A binder for this site on Yarrowia 5-hydroxyisourate hydrolase has to cover mixed chemistry: leucine and tyrosine side chains that offer nonpolar surface lie among arginines, histidines and threonines that need polar partners or access to water. The starting design, a 79-residue minibinder, met these strands and loops with two helices. All structures and binding outcomes described here were computed, not measured.

Target sequence: MERHPITCHILDTTRGRPAENVLCQIYRIGNVSGGPQRATSETEALGKARTNKDGRVALWTLENSFPEFTTAPLPGLYKIRFETEQYFVTAANGDVEKTKSFFPFVDVHFTIPSPADAHYHIPLLISNYSYSTYRGS

Starting design: DEDEEAVEKVAYVLREIAKDMSEESGSPVTLTVTFKSADGKPELTVTFKANEPNPAQRAVMAFIIATLFQELLAQRRRQ

A model of the two together, with the target as the first chain:
Amino acid sequence: MERHPITCHILDTTRGRPAENVLCQIYRIGNVSGGPQRATSETEALGKARTNKDGRVALWTLENSFPEFTTAPLPGLYKIRFETEQYFVTAANGDVEKTKSFFPFVDVHFTIPSPADAHYHIPLLISNYSYSTYRGS
Amino acid sequence: DEDEEAVEKVAYVLREIAKDMSEESGSPVTLTVTFKSADGKPELTVTFKANEPNPAQRAVMAFIIATLFQELLAQRRRQ
Repeated sequence: MERHPITCHILDTTRGRPAENVLCQIYRIGNVSGGPQRATSETEALGKARTNKDGRVALWTLENSFPEFTTAPLPGLYKIRFETEQYFVTAANGDVEKTKSFFPFVDVHFTIPSPADAHYHIPLLISNYSYSTYRGS
Repeated sequence: DEDEEAVEKVAYVLREIAKDMSEESGSPVTLTVTFKSADGKPELTVTFKANEPNPAQRAVMAFIIATLFQELLAQRRRQ
């Protein structure tokens, strides 16, 4: 299994490099019209992972029983929480002024409709003072 | 050189975005990034090519390029 149906990629725009070792937590927080009506939670993550050295999450460690998550995108309302504060502390490399970020974390909400695409990629561009996301497909 | 370093940071980010777009769309997206500075006036040129035209990808890329360039210039010019 090379990747799960939902992936993400974090790039540090200030430093021009991937944001490595960022804790990411994925939640399914709602059902969508025409899709499966499954249990949801705003507080219990489906899974978590840390970005690799390329700033990517391809595979999640599942914290709840949700086996179809690994094979195809399940329609629903989702959130990924990117725990970016500690990343900036580490990336500052001892420069106290660069440890600070206006954002304690970043939440990206997105909808997977019914019918769903085969794969969803959630990009995040971060700096100490801004973030951006986009839909590239 | 500070100009070259700034361009390399922008180029890296843009190339990673193009890689993701290629994988998500199933069509190759390539970028060529060229920086030139004529008499202290920096110019960044990004050539965006896709085998199958996608206006949404072009709009997103143009926005990201403009944002990255302005932010890097602002950081570099801080006294």

Each variant was made from the working design, the best so far, and its changes were carried forward only if it ranked higher. Residues belong to the binder unless labelled as the target's.

## Variant 1: Y12F and L68V

In the first helix, Y12 lay against target G16, R17 and P18; in the second, L68 rested on target T13. With Y12F and L68V, the ranking was essentially unchanged, and the starting design stayed. F12 kept the same partners, suggesting that the hydroxyl was dispensable. V68 lost hold of target T13, while E71 settled against target T13 and T14.

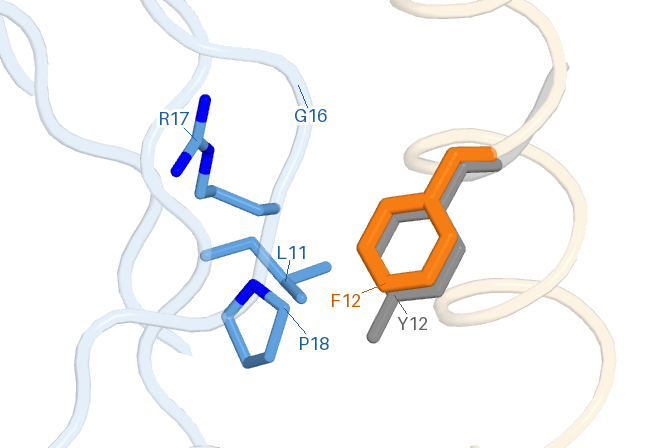
Y12F beside target G16, R17 and P18, with the old side chain gray, the new one orange and target residues blue. Only one of the repeated predictions is pictured each time, with dashes for its possible hydrogen bonds; some don't hold up in repeat predictions, and the text doesn't count them.

## Variant 2: I17Y and I64M

I17Y and I64M replaced two isoleucines, one on each helix, that both contacted target L125 and Y134. The calculation strongly disfavored the pair and found no reliable binding arrangement. A bulky ring and a flexible chain may have fitted this shared nonpolar patch poorly.

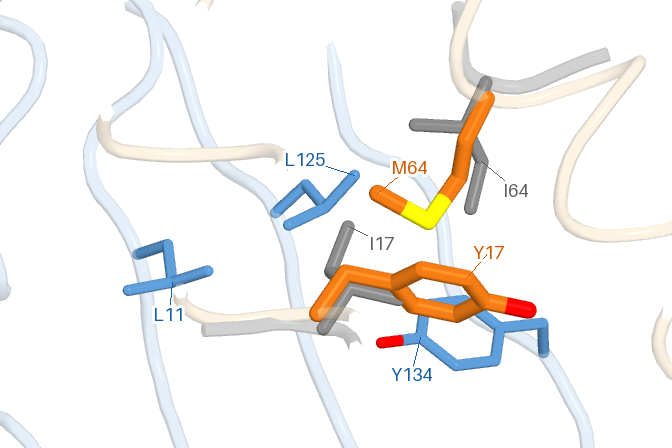
I17Y and I64M with target L11, L125 and Y134.

## Variant 3: E24N and Q57L

E24N shortened and neutralized a side chain resting on target H121, and Q57L replaced one that grazed target G136. The variant ranked lower. N24 hydrogen-bonded to target R135 and the backbone of target H121, and L57 met target G136 and S137. However, I17 left target Y134 and K9 left target R15, losses that may have outweighed the new contacts.

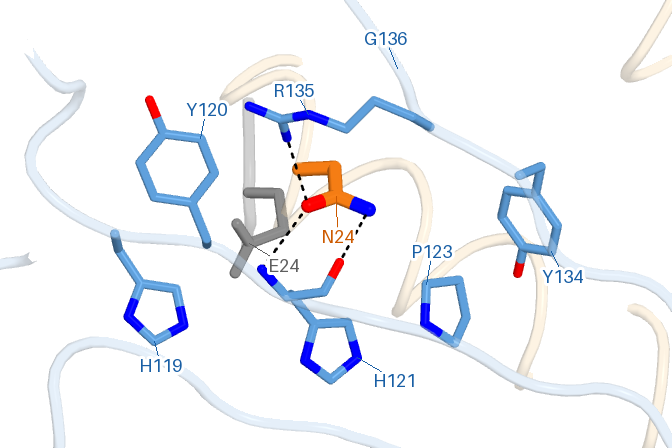
E24N near target H121, Y134 and R135.

## Variant 4: K9G and E71M

K9 lay along target R15 and G16, while E71 only brushed target T13 and S130. Combining K9G with E71M was heavily disfavored. M71 settled on target T13, but G9 retained just a faint contact with target G16. Glycine removes packing surface and tends to destabilize helices, either of which could have contributed.

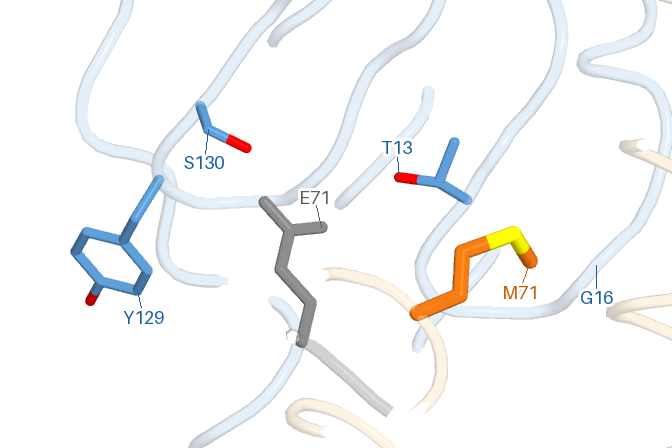
E71M with target T13, Y129 and S130.

## Variant 5: M21I, E23Y and E24L

M21I, E23Y and E24L altered a stretch of the first helix where M21 skimmed target Y134 and G136, E23 had no lasting partner, and E24 touched target H121. This variant ranked far lower, with no dependable placement on the target. Losing two acids near an arginine-rich surface was one possible cause.

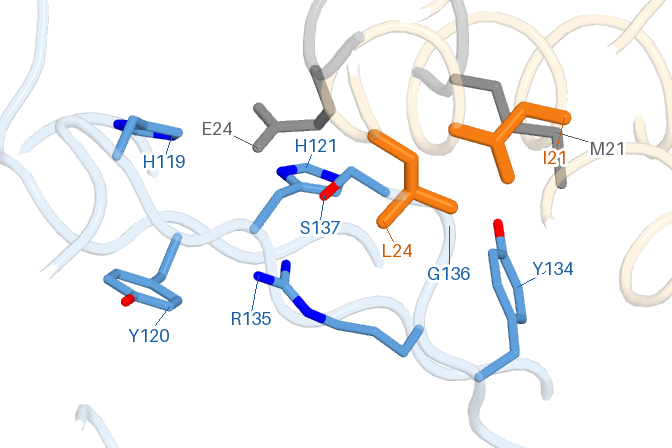
E24L and M21I laid onto the earlier design's pose, near target H121, Y134 and G136.

## Variant 6: E16D, L68S and E71M

E16D shortened an acid that lay across target H9 and L11 and formed a salt bridge with target R56. It came with L68S and E71M, both at positions touching target T13. The ranking fell sharply, and the complex could not be modelled with confidence. Aspartate may have lacked the reach to serve both roles of E16, although serine also removed nonpolar surface.

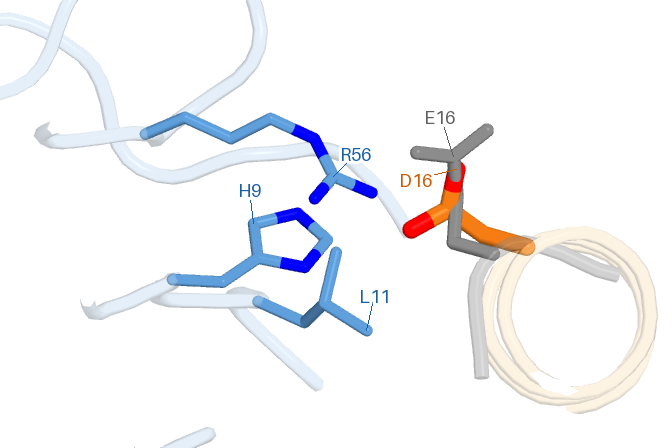
E16D with target H9, L11 and R56.

## Variant 7: Y12R and E23K

Y12R replaced the ring covering target G16, R17 and P18, and E23K reversed a charge that had no steady partner. The calculation disfavored the result. R12 hydrogen-bonded to the backbone of target R15 and G16 but sat near target R17, while K23 approached target R56. Charge repulsion probably contributed, as may the separation of I17 from target L125 and Y134.

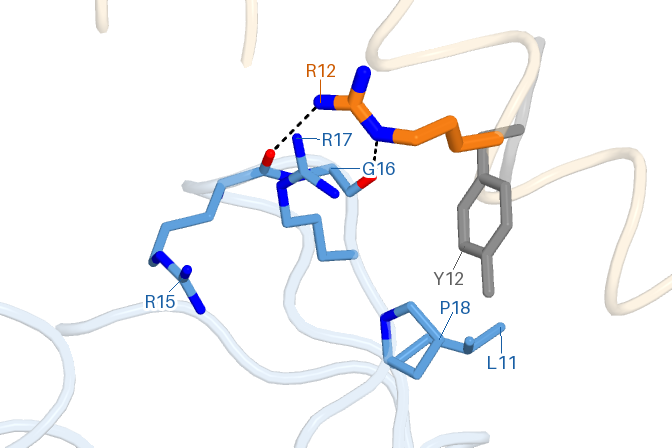
Y12R beside target R15, G16, R17 and P18.

## Variant 8: K9L, I17L and I64F

K9L changed the residue lying on target R15 and G16, while I17L and I64F reshaped the pair on target L125 and Y134. The combination ranked much lower and yielded no credible pose. Both isoleucine replacements were nonpolar, hinting that shape mattered, though the loss of lysine could also have been responsible.

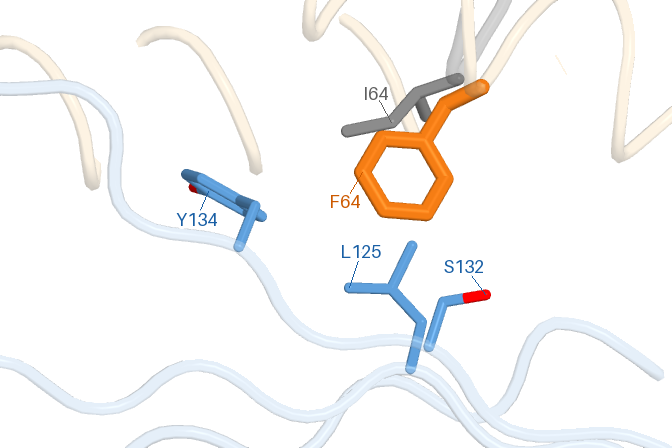
I64F with target L125, S132 and Y134.

## Variant 9: Y12H, I17F and I64Q

Y12H put a smaller, more polar ring at the position facing target G16, R17 and P18. I17F and I64Q altered the contacts with target L125 and Y134. These changes were strongly disfavored, leaving the binder's position uncertain. Extra bulk beside a polar amide plausibly disrupted the nonpolar patch.

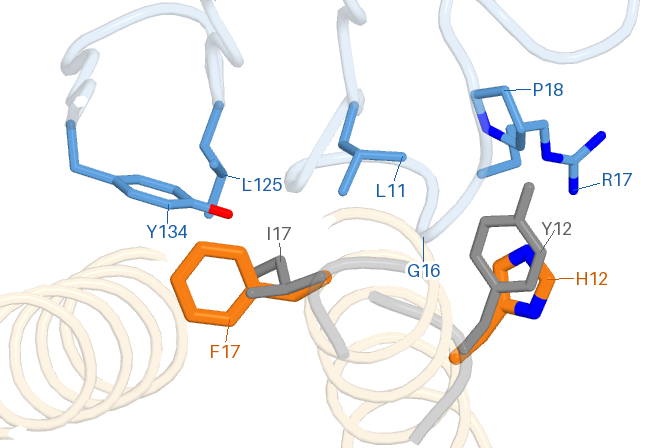
Y12H and I17F with target G16, R17, P18, L125 and Y134.

## Variant 10: T32E and T67M

T32E, in the first strand, and T67M, in the second helix, replaced threonines with no steady target contact. The calculation favored this variant, which became the working design. E32 still had no target partner, while M67 lightly touched target T13, L125 and S132. Methionine may have extended the nonpolar patch or stabilized the helix, but such faint contacts did not fully explain the gain, and the changes were not tested separately.

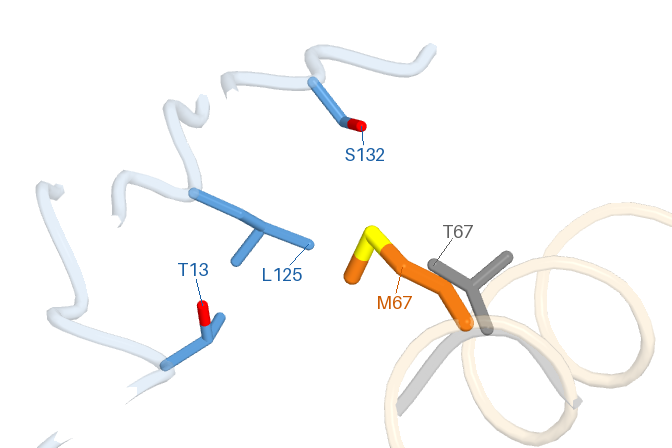
T67M with target T13, L125 and S132.

## Variant 11: Y12F, V13I and A56H

Y12 covered target G16, R17 and P18, V13 touched target T13 and G16, and A56 had no regular partner. With Y12F, V13I and A56H, the design ranked higher, and all three were carried forward. F12 preserved the ring's contacts, I13 reached target L11 and G16, and H56 hydrogen-bonded to the backbone of target R135. Since Y12F had appeared in the neutral variant 1, the added packing or hydrogen bond seemed the likelier source of the gain.

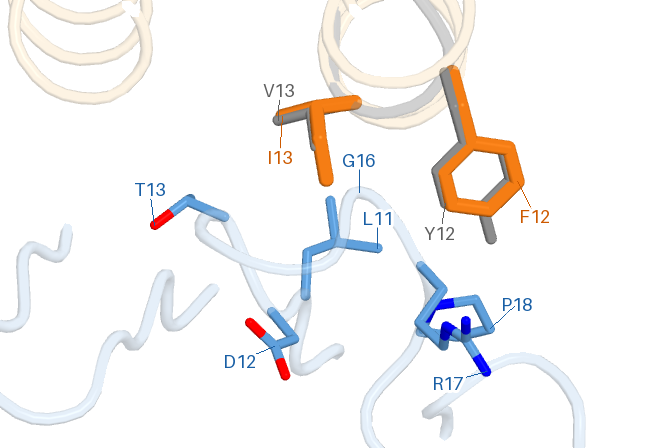
Y12F and V13I with target L11, T13, G16, R17 and P18.

## Variant 12: M21L, M67N and E71V

In the new working design, M21 grazed target Y134 and G136, M67 pressed on target L125, and E71 hydrogen-bonded to target T14 and Y129. Introducing M21L, M67N and E71V lowered the ranking greatly. L21 just reached target G136, N67 hydrogen-bonded to target S132, and V71 rested on target T13. Both positions 64 and 67 lost target L125, which, with the missing glutamate hydrogen bonds, probably accounted for the drop.

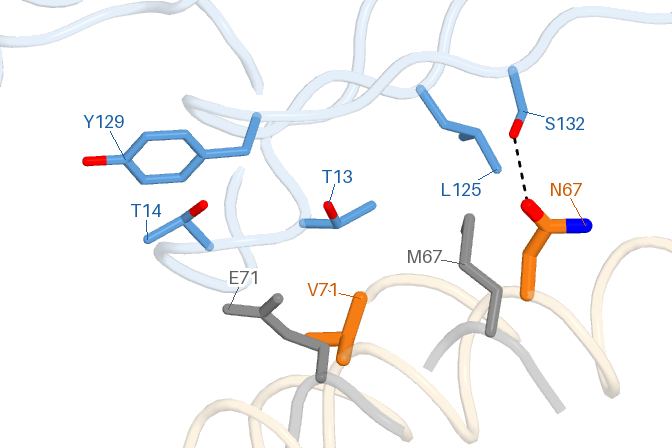
M67N and E71V with target T13, T14, L125, Y129 and S132.

## Variant 13: I13L and L68E

I13L moved the branch point of a side chain touching target L11 and G16, and L68E put an acid in place of the leucine on target T13. The pair was markedly disfavored. L13 kept its partners and added target T13, which E68 scarcely reached. Along the second helix, H56 and E71 lost their hydrogen bonds to target R135 and T14, and M67 left target L125, suggesting that this helix sat less well.

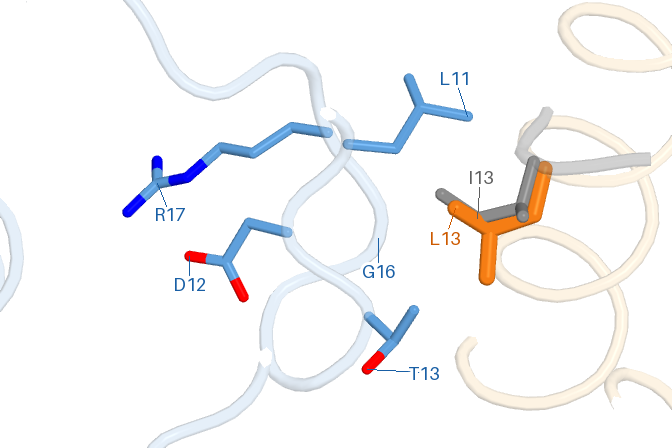
I13L with target L11, T13 and G16.

## Variant 14: I13L, D20S and E23D

D20 hydrogen-bonded to target H9 and H121 and formed a salt bridge with target R56. D20S was combined with I13L, beside target L11 and G16, and E23D, at a glancing contact with target R3. The variant ranked far lower, without a trustworthy pose. Serine could not supply the salt bridge, but I13L, shared with variant 13, was also a suspect.

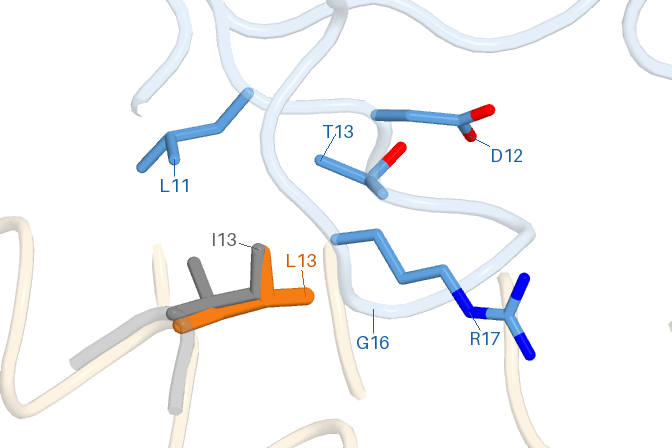
I13L near target L11, D12, T13 and G16.

## Variant 15: E24K, E71Q and A74G

E24K reversed the charge beside target H121, E71Q neutralized the partner of target T14 and Y129, and A74G altered a helical position with no stable contact. The calculation disfavored this set by a wide margin. K24 shifted to target S137 and Q71 hydrogen-bonded to target T13, while I17 lost target Y134 and H56 its bond to target R135. Added positive charge or a glycine-loosened helix may have been the cause.

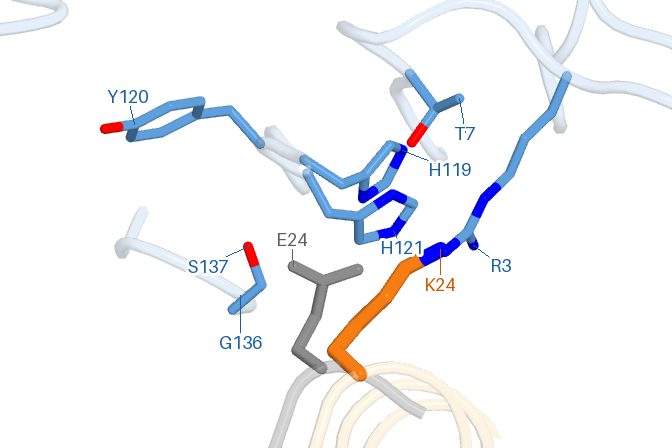
E24K with target R3, H121 and S137.

## Variant 16: K9R and E71Q

K9R preserved the charge of the residue on target R15 and G16, while E71Q replaced the acid bonded to target T14 and Y129. The variant ranked about level with the working design, which was retained. R9 kept the lysine's contacts, and Q71 hydrogen-bonded to target T13, including its backbone, although M67 left target L125. An amide apparently sufficed here, pointing to E24K or A74G as the liability in variant 15.

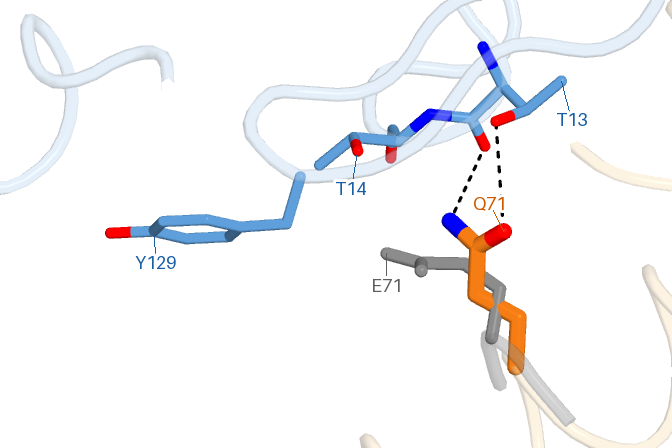
E71Q with target T13, T14 and Y129.

## Variant 17: F12R, E23Y and L68D

F12R replaced the ring on target G16, R17 and P18, E23Y the acid brushing target R3, and L68D the leucine on target T13. The ranking dropped steeply, and no convincing complex emerged. Charges at two nonpolar contacts were a plausible cause, consistent with variants 7 and 13.

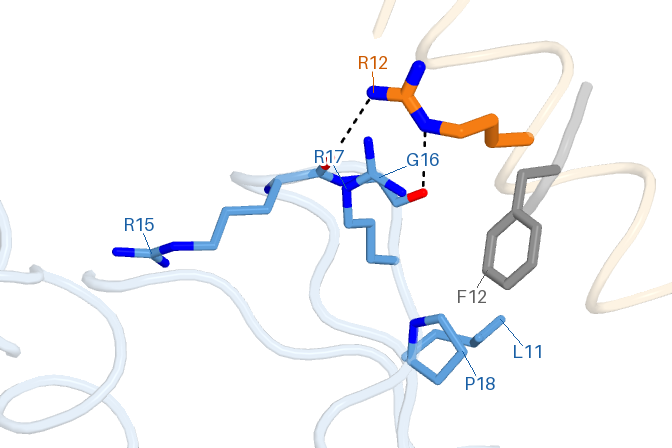
F12R with target R15, G16, R17 and P18.

## Variant 18: K9F, D20E and L68K

D20E lengthened the acid engaging target H9, H121 and R56. It was accompanied by K9F, beside target R15 and G16, and L68K, beside target T13. The calculation strongly disfavored the variant and could not place it reliably. The longer acid may have misaligned the polar network, though either companion could have been responsible.

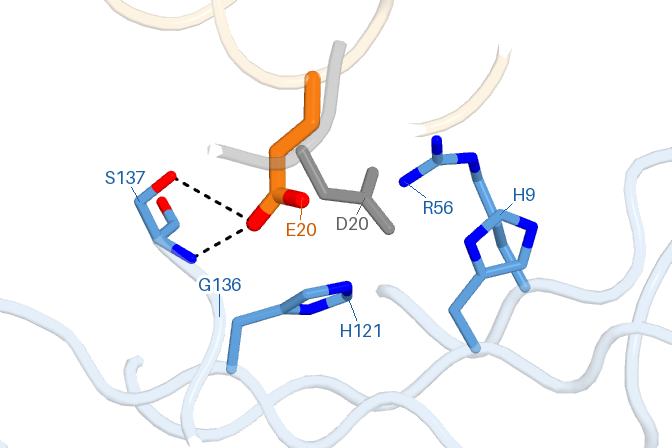
D20E with target H9, R56 and H121.

## What the predictions favor

The best design was variant 11, carrying Y12F, V13I, T32E, A56H and T67M. It ranked higher than the start and had a confidently predicted interface.

Final design: DEDEEAVEKVAFILREIAKDMSEESGSPVTLEVTFKSADGKPELTVTFKANEPNPHQRAVMAFIIAMLFQELLAQRRRQ

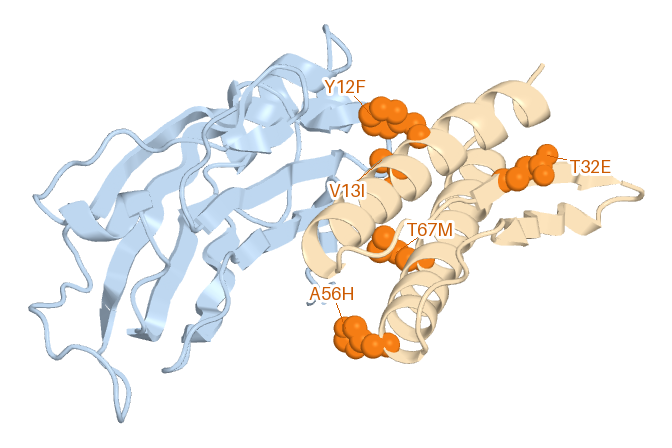
The final complex, with the target pale blue, the binder pale orange and side chains that differ from the start as orange spheres.

Because changes came in groups, preferences at single positions are inferences. The predictions favor a nonpolar center: I17 and I64 on target L125 and Y134, flanked by V60 and M67, with I13 on target L11, an aromatic ring at 12 over target G16 to P18, and an aliphatic residue at 68 near target T13. Beside it, they favor acids of the original lengths, E16 and D20, for target R56, H9 and H121, along with E24. At the edges, the better-ranked designs had lysine or arginine at 9, glutamate or glutamine at 71 to hydrogen-bond to the target's threonine loop, and, in the best, H56 reaching the backbone of target R135.

The calculations argue against reshaping the isoleucine pair, placing polar or charged residues at 68, adding positive charge near the target's arginines, introducing glycine into the helices, and gaining peripheral hydrogen bonds at the expense of packing on target L125 and Y134.